Biochemist: The target is a Cro/CI family transcriptional regulator from Aeromonas, possibly just one domain: MKKHEVIGYFGNMARAMKAIGISRSLAVKWGEVIPAQHAVSFVIASNGELRLGLEDYPLLKEQDHSTQQAA

The starting binder is a nanobody, numbered sequentially: QVQLVETGGGLVQPGGSLRLSCTASGFTYRDYYDNWVRQAPGKGLEWLSSISSSGRIILYADSVKGRFTISRDNAKNTLYLQMNSLQPDDTAVYFCAKIVISDGYISGVYWGQGTQVTVSS

The predicted pose of the binder on its target:
């Protein structure tokens, strides 16, 4: 999920940050690909209209992904 | 018809514990994430935790890591959130949500109705 996609959906970053309840100052540190936890939050806050591509977040992939976390 | 129903909310004292449940029916997707999300009065949605449909991938928000535990019982088609060391700012409506994985994307969201959790002396 890219920062510009979030801005396009919510109108501006301030509205986006309010929608997921985090400080706008945290978003200043984000690159073009936003952090996975916030991307999940935006999928939820947009009711699935914003999409999260697993190509950008390999740690969220199932199956044989070598980075799976131990229980 | 997809239905998610949250239960287990209520009033607890600070330092207390609650276990939330989310029972799904009519949901037939194989690849998805189960999620717990909360909304405090006048606040936006706060993502708390996710677990993959296999149970192999588990994520926590920093605000709840070490206090909350997400788990699943696939035989009962039920998602759980064990909440320990509850504080007043954990007061919120808690929702379960299922996020479908399709064609390399996480998209499509199914919501429960929410259950109120109040932490107050």
């Amino acid at each position: 999920m890219k920062k510009h996609e979030v801005i396009g959906y919510f109108g501006n970053m301030a509205r986006a940050m309010k929608a997921i309840g985090i400080s706008r100052s945290l978003a200043v540190k984000w690159g073009e690909v936003i952090p996975a936890q916030h991307a999940v939050s935006f999928v939820i806050a947009s009711n699935g209209e914003l999409r999260l591509g697993l190509e950008d977040y390999p740690l969220l992939k199932e199956q044989d992904h070598s980075t799976q976390q131990a229980a | 018809q997809v239905q998610l129903v949250e239960t287990g909310g209520g009033l607890v004292q600070p330092g207390g514990s609650l276990r939330l449940s989310c029972t799904a029916s009519g949901f037939t997707y194989r690849d998805y994430y189960d999620n717990w999300v909360r909304q405090a009065p006048g606040k936006g949605l706060e993502w708390l935790s996710s677990i993959s449909s296999s149970g192999r991938i588990i994520l926590y928000a920093d605000s709840v890591k070490g206090r909350f535990t997400i788990s699943r019982d696939n035989a009962k088609n039920t998602l759980y959130l064990q909440m320990n060391s509850l504080q007043p700012d954990d007061t919120a409506v808690y929702f379960c949500a299922k996020i479908v994985i399709s064609d390399g994307y996480i998209s499509g969201v199914y919501w429960g109705q929410g259950t109120q959790v109040t932490v107050s002396s």

Where does it sit?

Structural biologist: Its framework covers the target helix bearing Val40 and Ile44, CDR3 follows target Arg51 to Leu54, and CDR1 and CDR2 meet target Leu60 and Glu62. All structures and outcomes here are computed, with no measured affinities behind them.

Biochemist: Binder Asn35 rests against target Ile44. How does N35S fare?

Structural biologist: Predicted binding is about unchanged, so the start remains our baseline, the best design so far. Serine makes no steady contact, suggesting that asparagine contributes little.

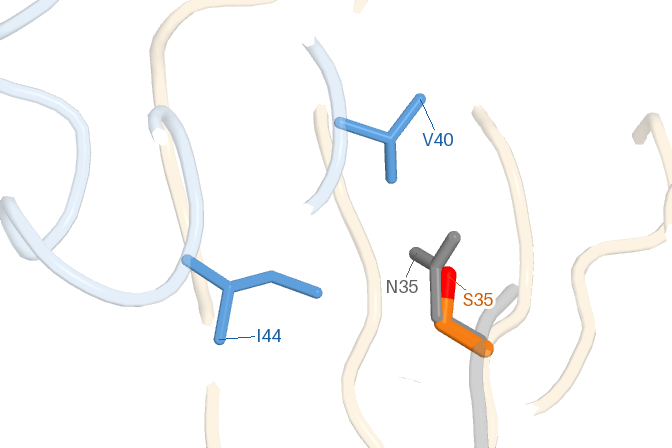
N35S beside target Val40 and Ile44, with the old side chain gray, the new one orange and target residues blue. These views use one predicted model apiece and draw its polar contacts as dashes; the text counts only contacts that most of the models share.

Biochemist: Asp31 in CDR1 has no steady partner. Is D31Y a stronger or weaker binder?

Structural biologist: Stronger, by prediction, and it becomes the baseline. Tyrosine lies against target His65 and Gln68, its backbone hydrogen-bonding to the latter, while binder Tyr29 gains contacts with target Gln68 to Ala70. The new ring probably gives the target's C-terminal tail a surface to settle on.

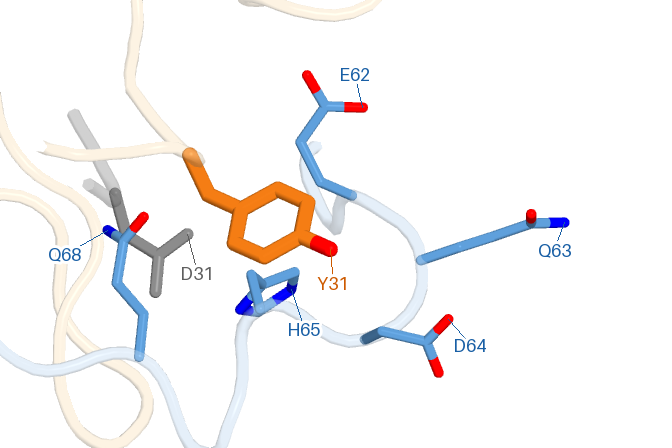
D31Y with target Asp64, His65 and Gln68.

Biochemist: Binder Tyr29 now touches that tail. Does Y29F improve binding?

Structural biologist: No, predicted binding declines. Phenylalanine only grazes target Gln68, and binder Arg30 and Tyr31 each lose a tail contact. The hydroxyl may help position the ring in this setting.

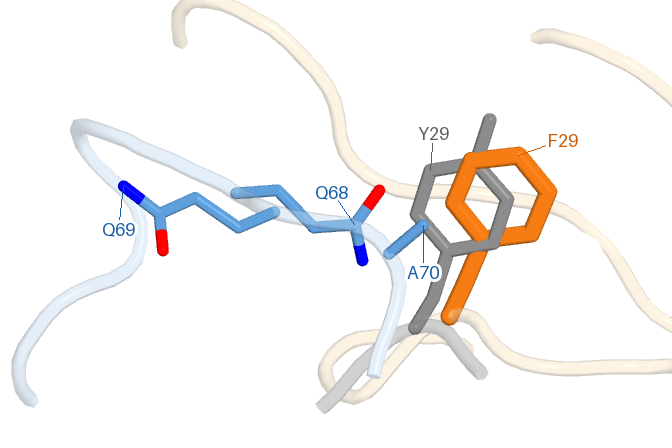
Y29F with target Gln68, Gln69 and Ala70.

Biochemist: In CDR3, Ser102 brushes target Gln68, and Ile106 contacts target Leu52 and Leu54. Does Y29F/S102I/I106L bind more tightly or more loosely?

Structural biologist: Far more tightly in the model, and all three carry forward. Binder Phe29 reaches target Gln68, Ala70 and Ala71, binder Ile102 meets target Gln69 and Ala70, and binder Asp103 pairs backbones with target Gln68. Leucine keeps isoleucine's partners. Better nonpolar packing is plausible, but this mutant cannot apportion credit.

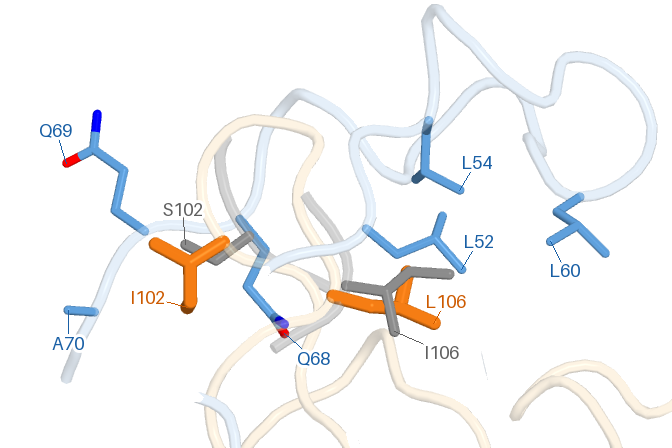
I106L and S102I with target Leu52, Leu54, Gln69 and Ala70.

Biochemist: Binder Tyr105 touches target Arg51 and Gly53, binder Ser107 that same arginine, and binder Val109 target Asn47. Does Y105E/S107Y/V109T hurt?

Structural biologist: Yes, it hurts predicted binding. Glutamate forms a salt bridge with target Arg51 but leaves Gly53, the new tyrosine reaches target Gly48, and threonine hydrogen-bonds to target Asn47. The polar bonds may not repay the cost of shedding water.

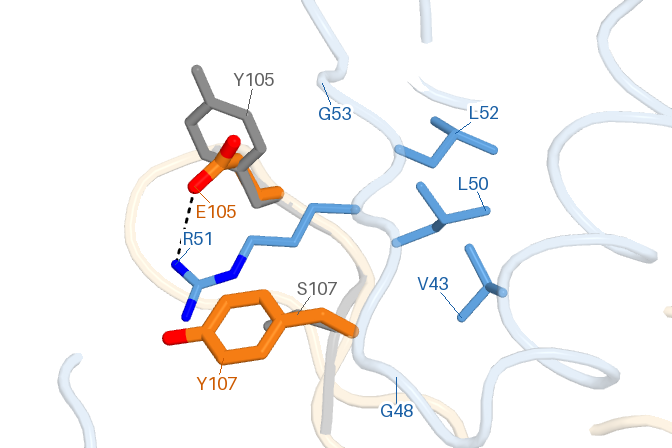
S107Y and Y105E with target Gly48, Arg51 and Gly53.

Biochemist: Gly108 in CDR3 makes no lasting contact. What comes of G108I?

Structural biologist: Essentially unchanged predicted binding, so the baseline stands. Isoleucine finds no partner either, which probably explains it.

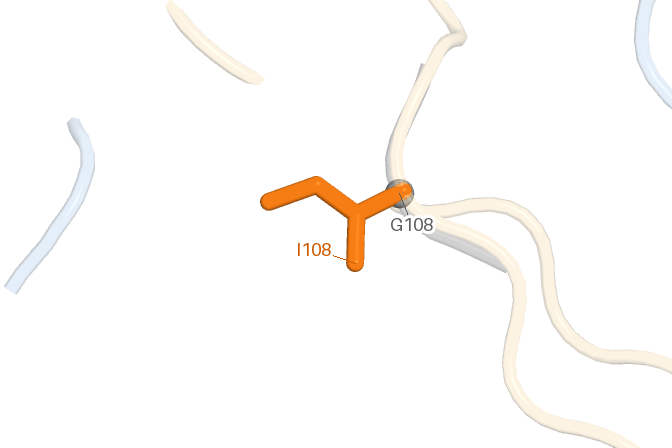
G108I, with no target residue close enough to draw.

Biochemist: Binder Phe29 touches the tail, Ile57 in CDR2 touches target Leu60 and Glu62, and binder Leu106 target Leu52 and Leu54. Is F29V/I57M/L106R stronger or weaker?

Structural biologist: Far weaker, as modelled. Valine only skims the tail, methionine loses target Glu62, and arginine trades both leucines and a backbone bond for a salt bridge with target Glu49. Charge at a hydrophobic site is one suspect among the three changes.

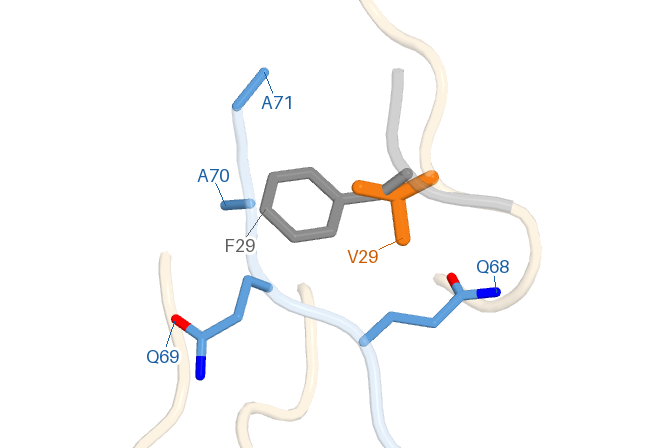
F29V with target Gln68 to Ala71.

Biochemist: Does L106I alone, against those two target leucines, improve binding?

Structural biologist: No, predicted binding falls sharply. Isoleucine keeps the local contacts, yet binder Ile102 loses target Gln69 and binder Asp103 its backbone bond. Leucine itself therefore matters, perhaps because branching nearer the backbone shifts CDR3.

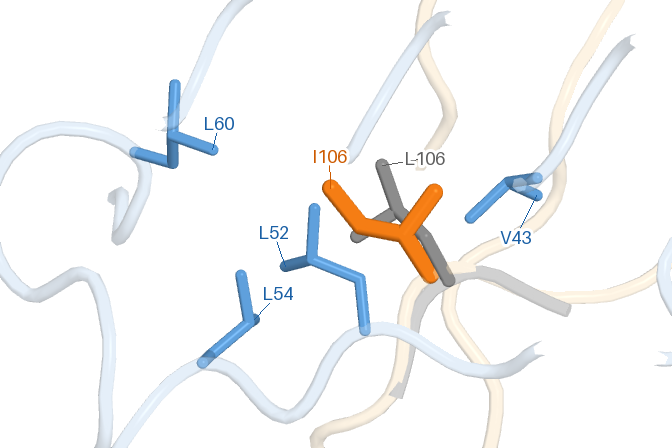
L106I with target Val43, Leu52, Leu54 and Leu60.

Biochemist: Binder Arg30 and Tyr31 both make backbone bonds to target Gln68, and the tyrosine also lies against target Asp64 and His65. Is R30D/Y31D tighter or looser?

Structural biologist: Looser, by prediction. Neither aspartate holds a steady contact, and binder Phe29 and Ile101 lose tail contacts. Losing the ring and adding negative charge near target Asp64 could both contribute.

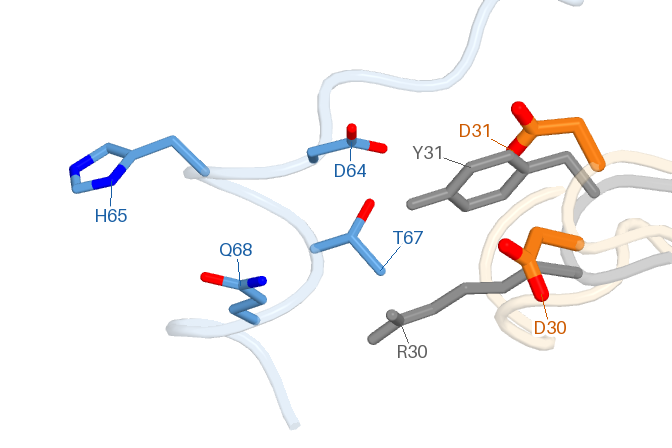
R30D and Y31D with target Asp64, His65 and Gln68.

Biochemist: Back at binder Leu106, beside target Leu52 and Leu54, does L106Y hurt?

Structural biologist: Yes, predicted binding suffers badly. Tyrosine keeps those partners and adds target Val43, but CDR3 loses contacts with target Arg51, Gln68 and Gln69. The larger ring may push the loop out of place.

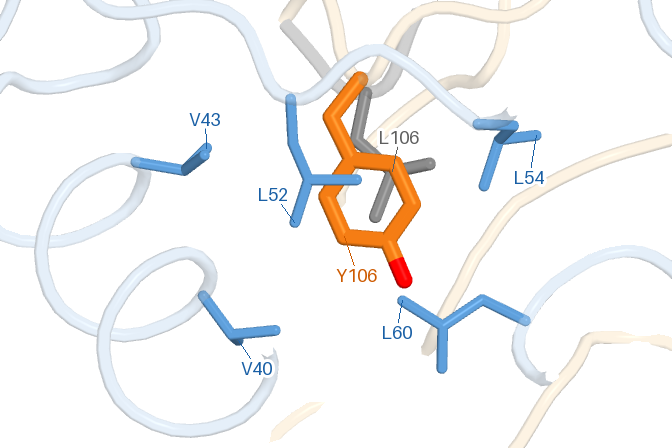
L106Y with target Val43, Leu52 and Leu54.

Biochemist: In CDR3, Ile99 meets target Val43 and Ile44, while binder Ile101 meets target Leu54, His65 and Gln68. How does I99Y/I101T fare?

Structural biologist: Predicted binding is greatly impaired. Tyrosine retains the helix contacts, but threonine loses target Leu54, and binder Ile102 and Asp103 release their tail contacts. Either extra bulk or lost hydrophobic surface could unsettle the loop.

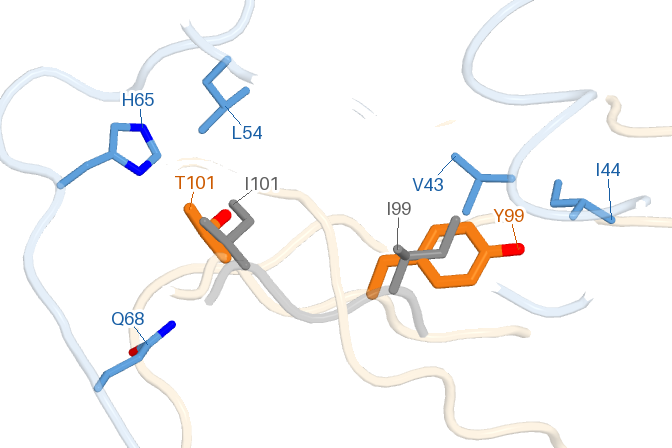
I99Y and I101T with target Val43, Ile44, Leu54 and His65.

Biochemist: Ser50 in CDR2 just reaches target Val40. Is S50R stronger or weaker?

Structural biologist: Far weaker by prediction, and the complex cannot be placed with confidence. Arginine probably lacks room, though there are no reliable contacts to confirm that.

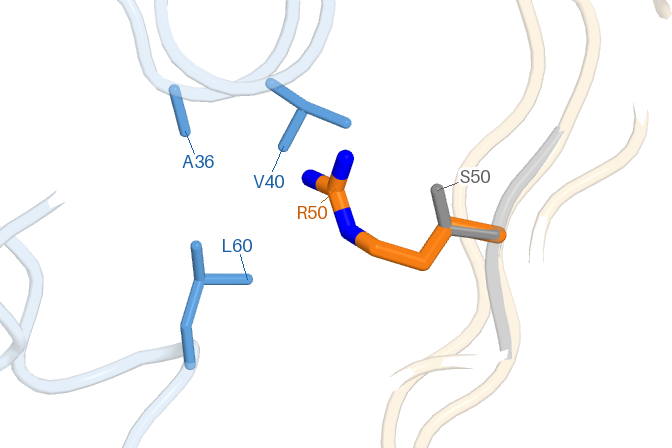
S50R laid onto the baseline's pose, with target Ala36, Val40 and Leu60.

Biochemist: Binder Arg30 bonds to target Gln68, and binder Ile102 covers target Gln69 and Ala70. Does R30D/I102S improve binding?

Structural biologist: No, modelled binding declines. Aspartate preserves the backbone bond, but serine has no steady contact, and binder Ile101 and Asp103 each lose one. That points toward the missing isoleucine without isolating it.

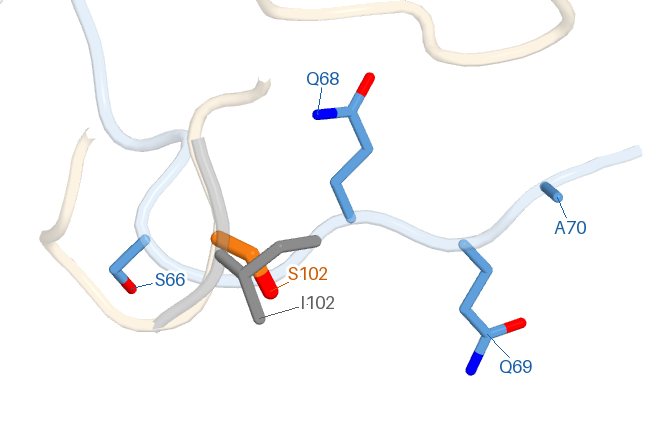
I102S with target Gln68, Gln69 and Ala70.

Biochemist: Binder Asp103 pairs backbones with target Gln68, and binder Ser107 touches target Arg51. Is D103T/S107T tighter or looser?

Structural biologist: Tighter, as computed, making it the baseline. Both contacts persist, binder Thr107 hydrogen-bonds to the backbone of target Gly48, and binder Gly104 pairs backbones with target His65. Either branched threonine might steady the loop.

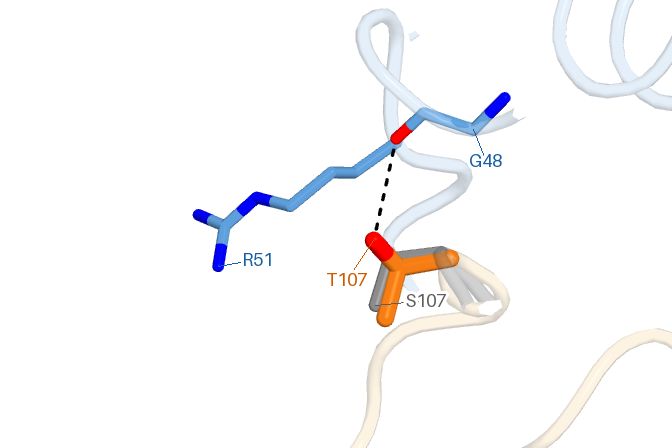
S107T with target Gly48 and Arg51.

Biochemist: Binder Asn35 touches target Ile44, and Ser54 in CDR2 hydrogen-bonds to target Glu62. Does N35V/S54H hurt?

Structural biologist: Yes, the predicted loss is large. Valine keeps its neighbour, but histidine touches the glutamate without bonding, and binder Gly104 loses target His65. The missing hydrogen bonds may matter, although either substitution could be responsible.

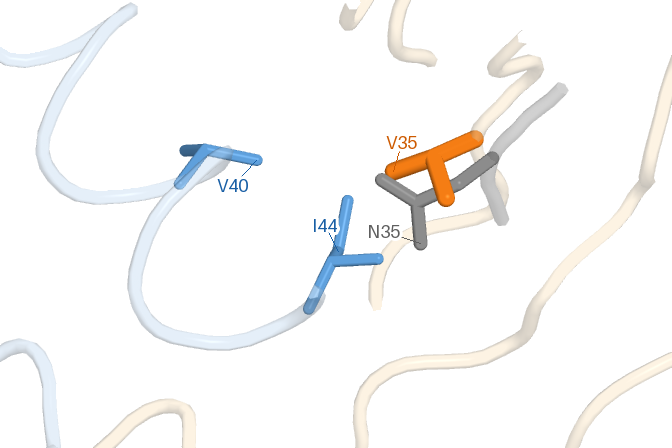
N35V with target Val40 and Ile44.

Biochemist: Binder Tyr31 lies along the tail, binder Ser54 bonds to target Glu62, and binder Val100 grazes target Gln68. What does Y31F/S54N/V100I do?

Structural biologist: It impairs predicted binding. All three keep their partners, so local contacts do not explain it. Elsewhere, binder Thr103 and Gly104 lose their backbone bonds to the tail.

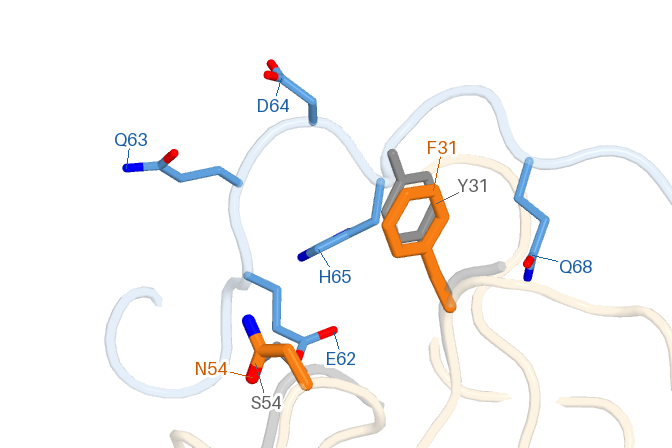
Y31F and S54N with target Glu62, Asp64, His65 and Gln68.

Biochemist: Val109 in CDR3 rests on target Asn47. Is V109P stronger or weaker?

Structural biologist: Much weaker in the model. Proline keeps that contact, but hydrogen bonds from binder Gly104 to target His65 and binder Thr107 to target Gly48 disappear. Its constrained backbone probably distorts CDR3.

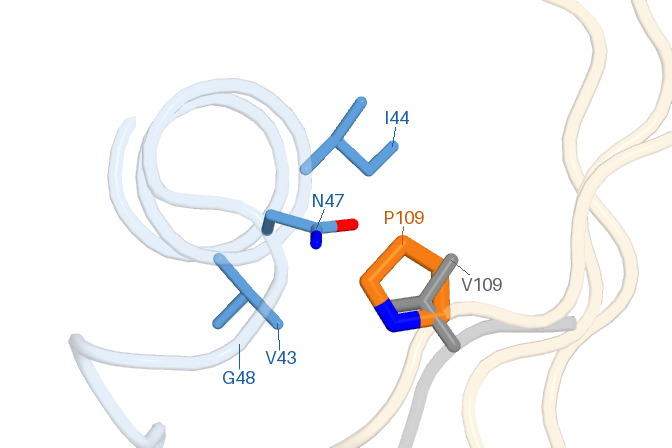
V109P with target Asn47 and Gly48.

Biochemist: Binder Tyr31 holds the tail, binder Leu106 the two target leucines, and binder Thr107 target Gly48 and Arg51. Does Y31D/L106T/T107S improve binding?

Structural biologist: No, predicted binding declines. Aspartate and serine make no steady contacts, while the new threonine adds hydrogen bonds to target Arg51 and Leu52 but loses Leu54. Those bonds apparently cannot replace the lost packing.

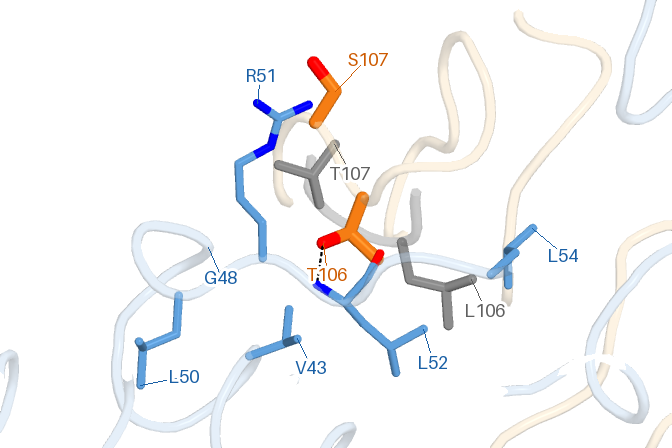
L106T and T107S with target Gly48, Arg51, Leu52 and Leu54.

Biochemist: Which design is best overall?

Structural biologist: Y29F/D31Y/S102I/D103T/I106L/S107T, predicted to bind far better than the start, with a confidently modelled interface: QVQLVETGGGLVQPGGSLRLSCTASGFTFRYYYDNWVRQAPGKGLEWLSSISSSGRIILYADSVKGRFTISRDNAKNTLYLQMNSLQPDDTAVYFCAKIVIITGYLTGVYWGQGTQVTVSS

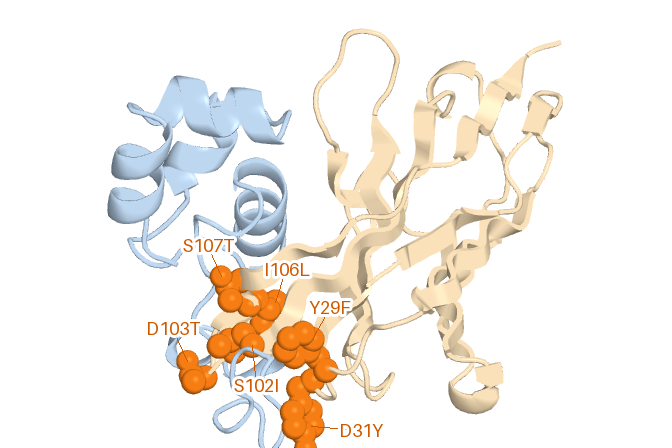
The final complex, with the target pale blue, the binder pale orange and side chains differing from the start as orange spheres.

Biochemist: What does this target want from a binder?

Structural biologist: The predictions favor hydrophobic cover for the target helix around Ile44, supplied by binder Val37, Trp47, Ile99 and Trp111, though those framework positions are untested. Along target Leu52 to Leu54, they favor CDR3 backbone pairing and specifically leucine at binder position 106.

For the target's tail, they favor binder Tyr31 and, on evidence from combined substitutions, isoleucines at 101 and 102 and an aromatic ring at 29, where phenylalanine fares well only alongside CDR3 changes. Binder Thr103 and Thr107 help as a pair, and binder Ser54 offers target Glu62 a small hydrogen-bond donor.

They disfavor arginine at binder position 50, proline at 109, aspartate at 31, and isoleucine or tyrosine at 106. Mutants that give up packing along CDR3 for salt bridges or hydrogen bonds are also predicted to bind more weakly.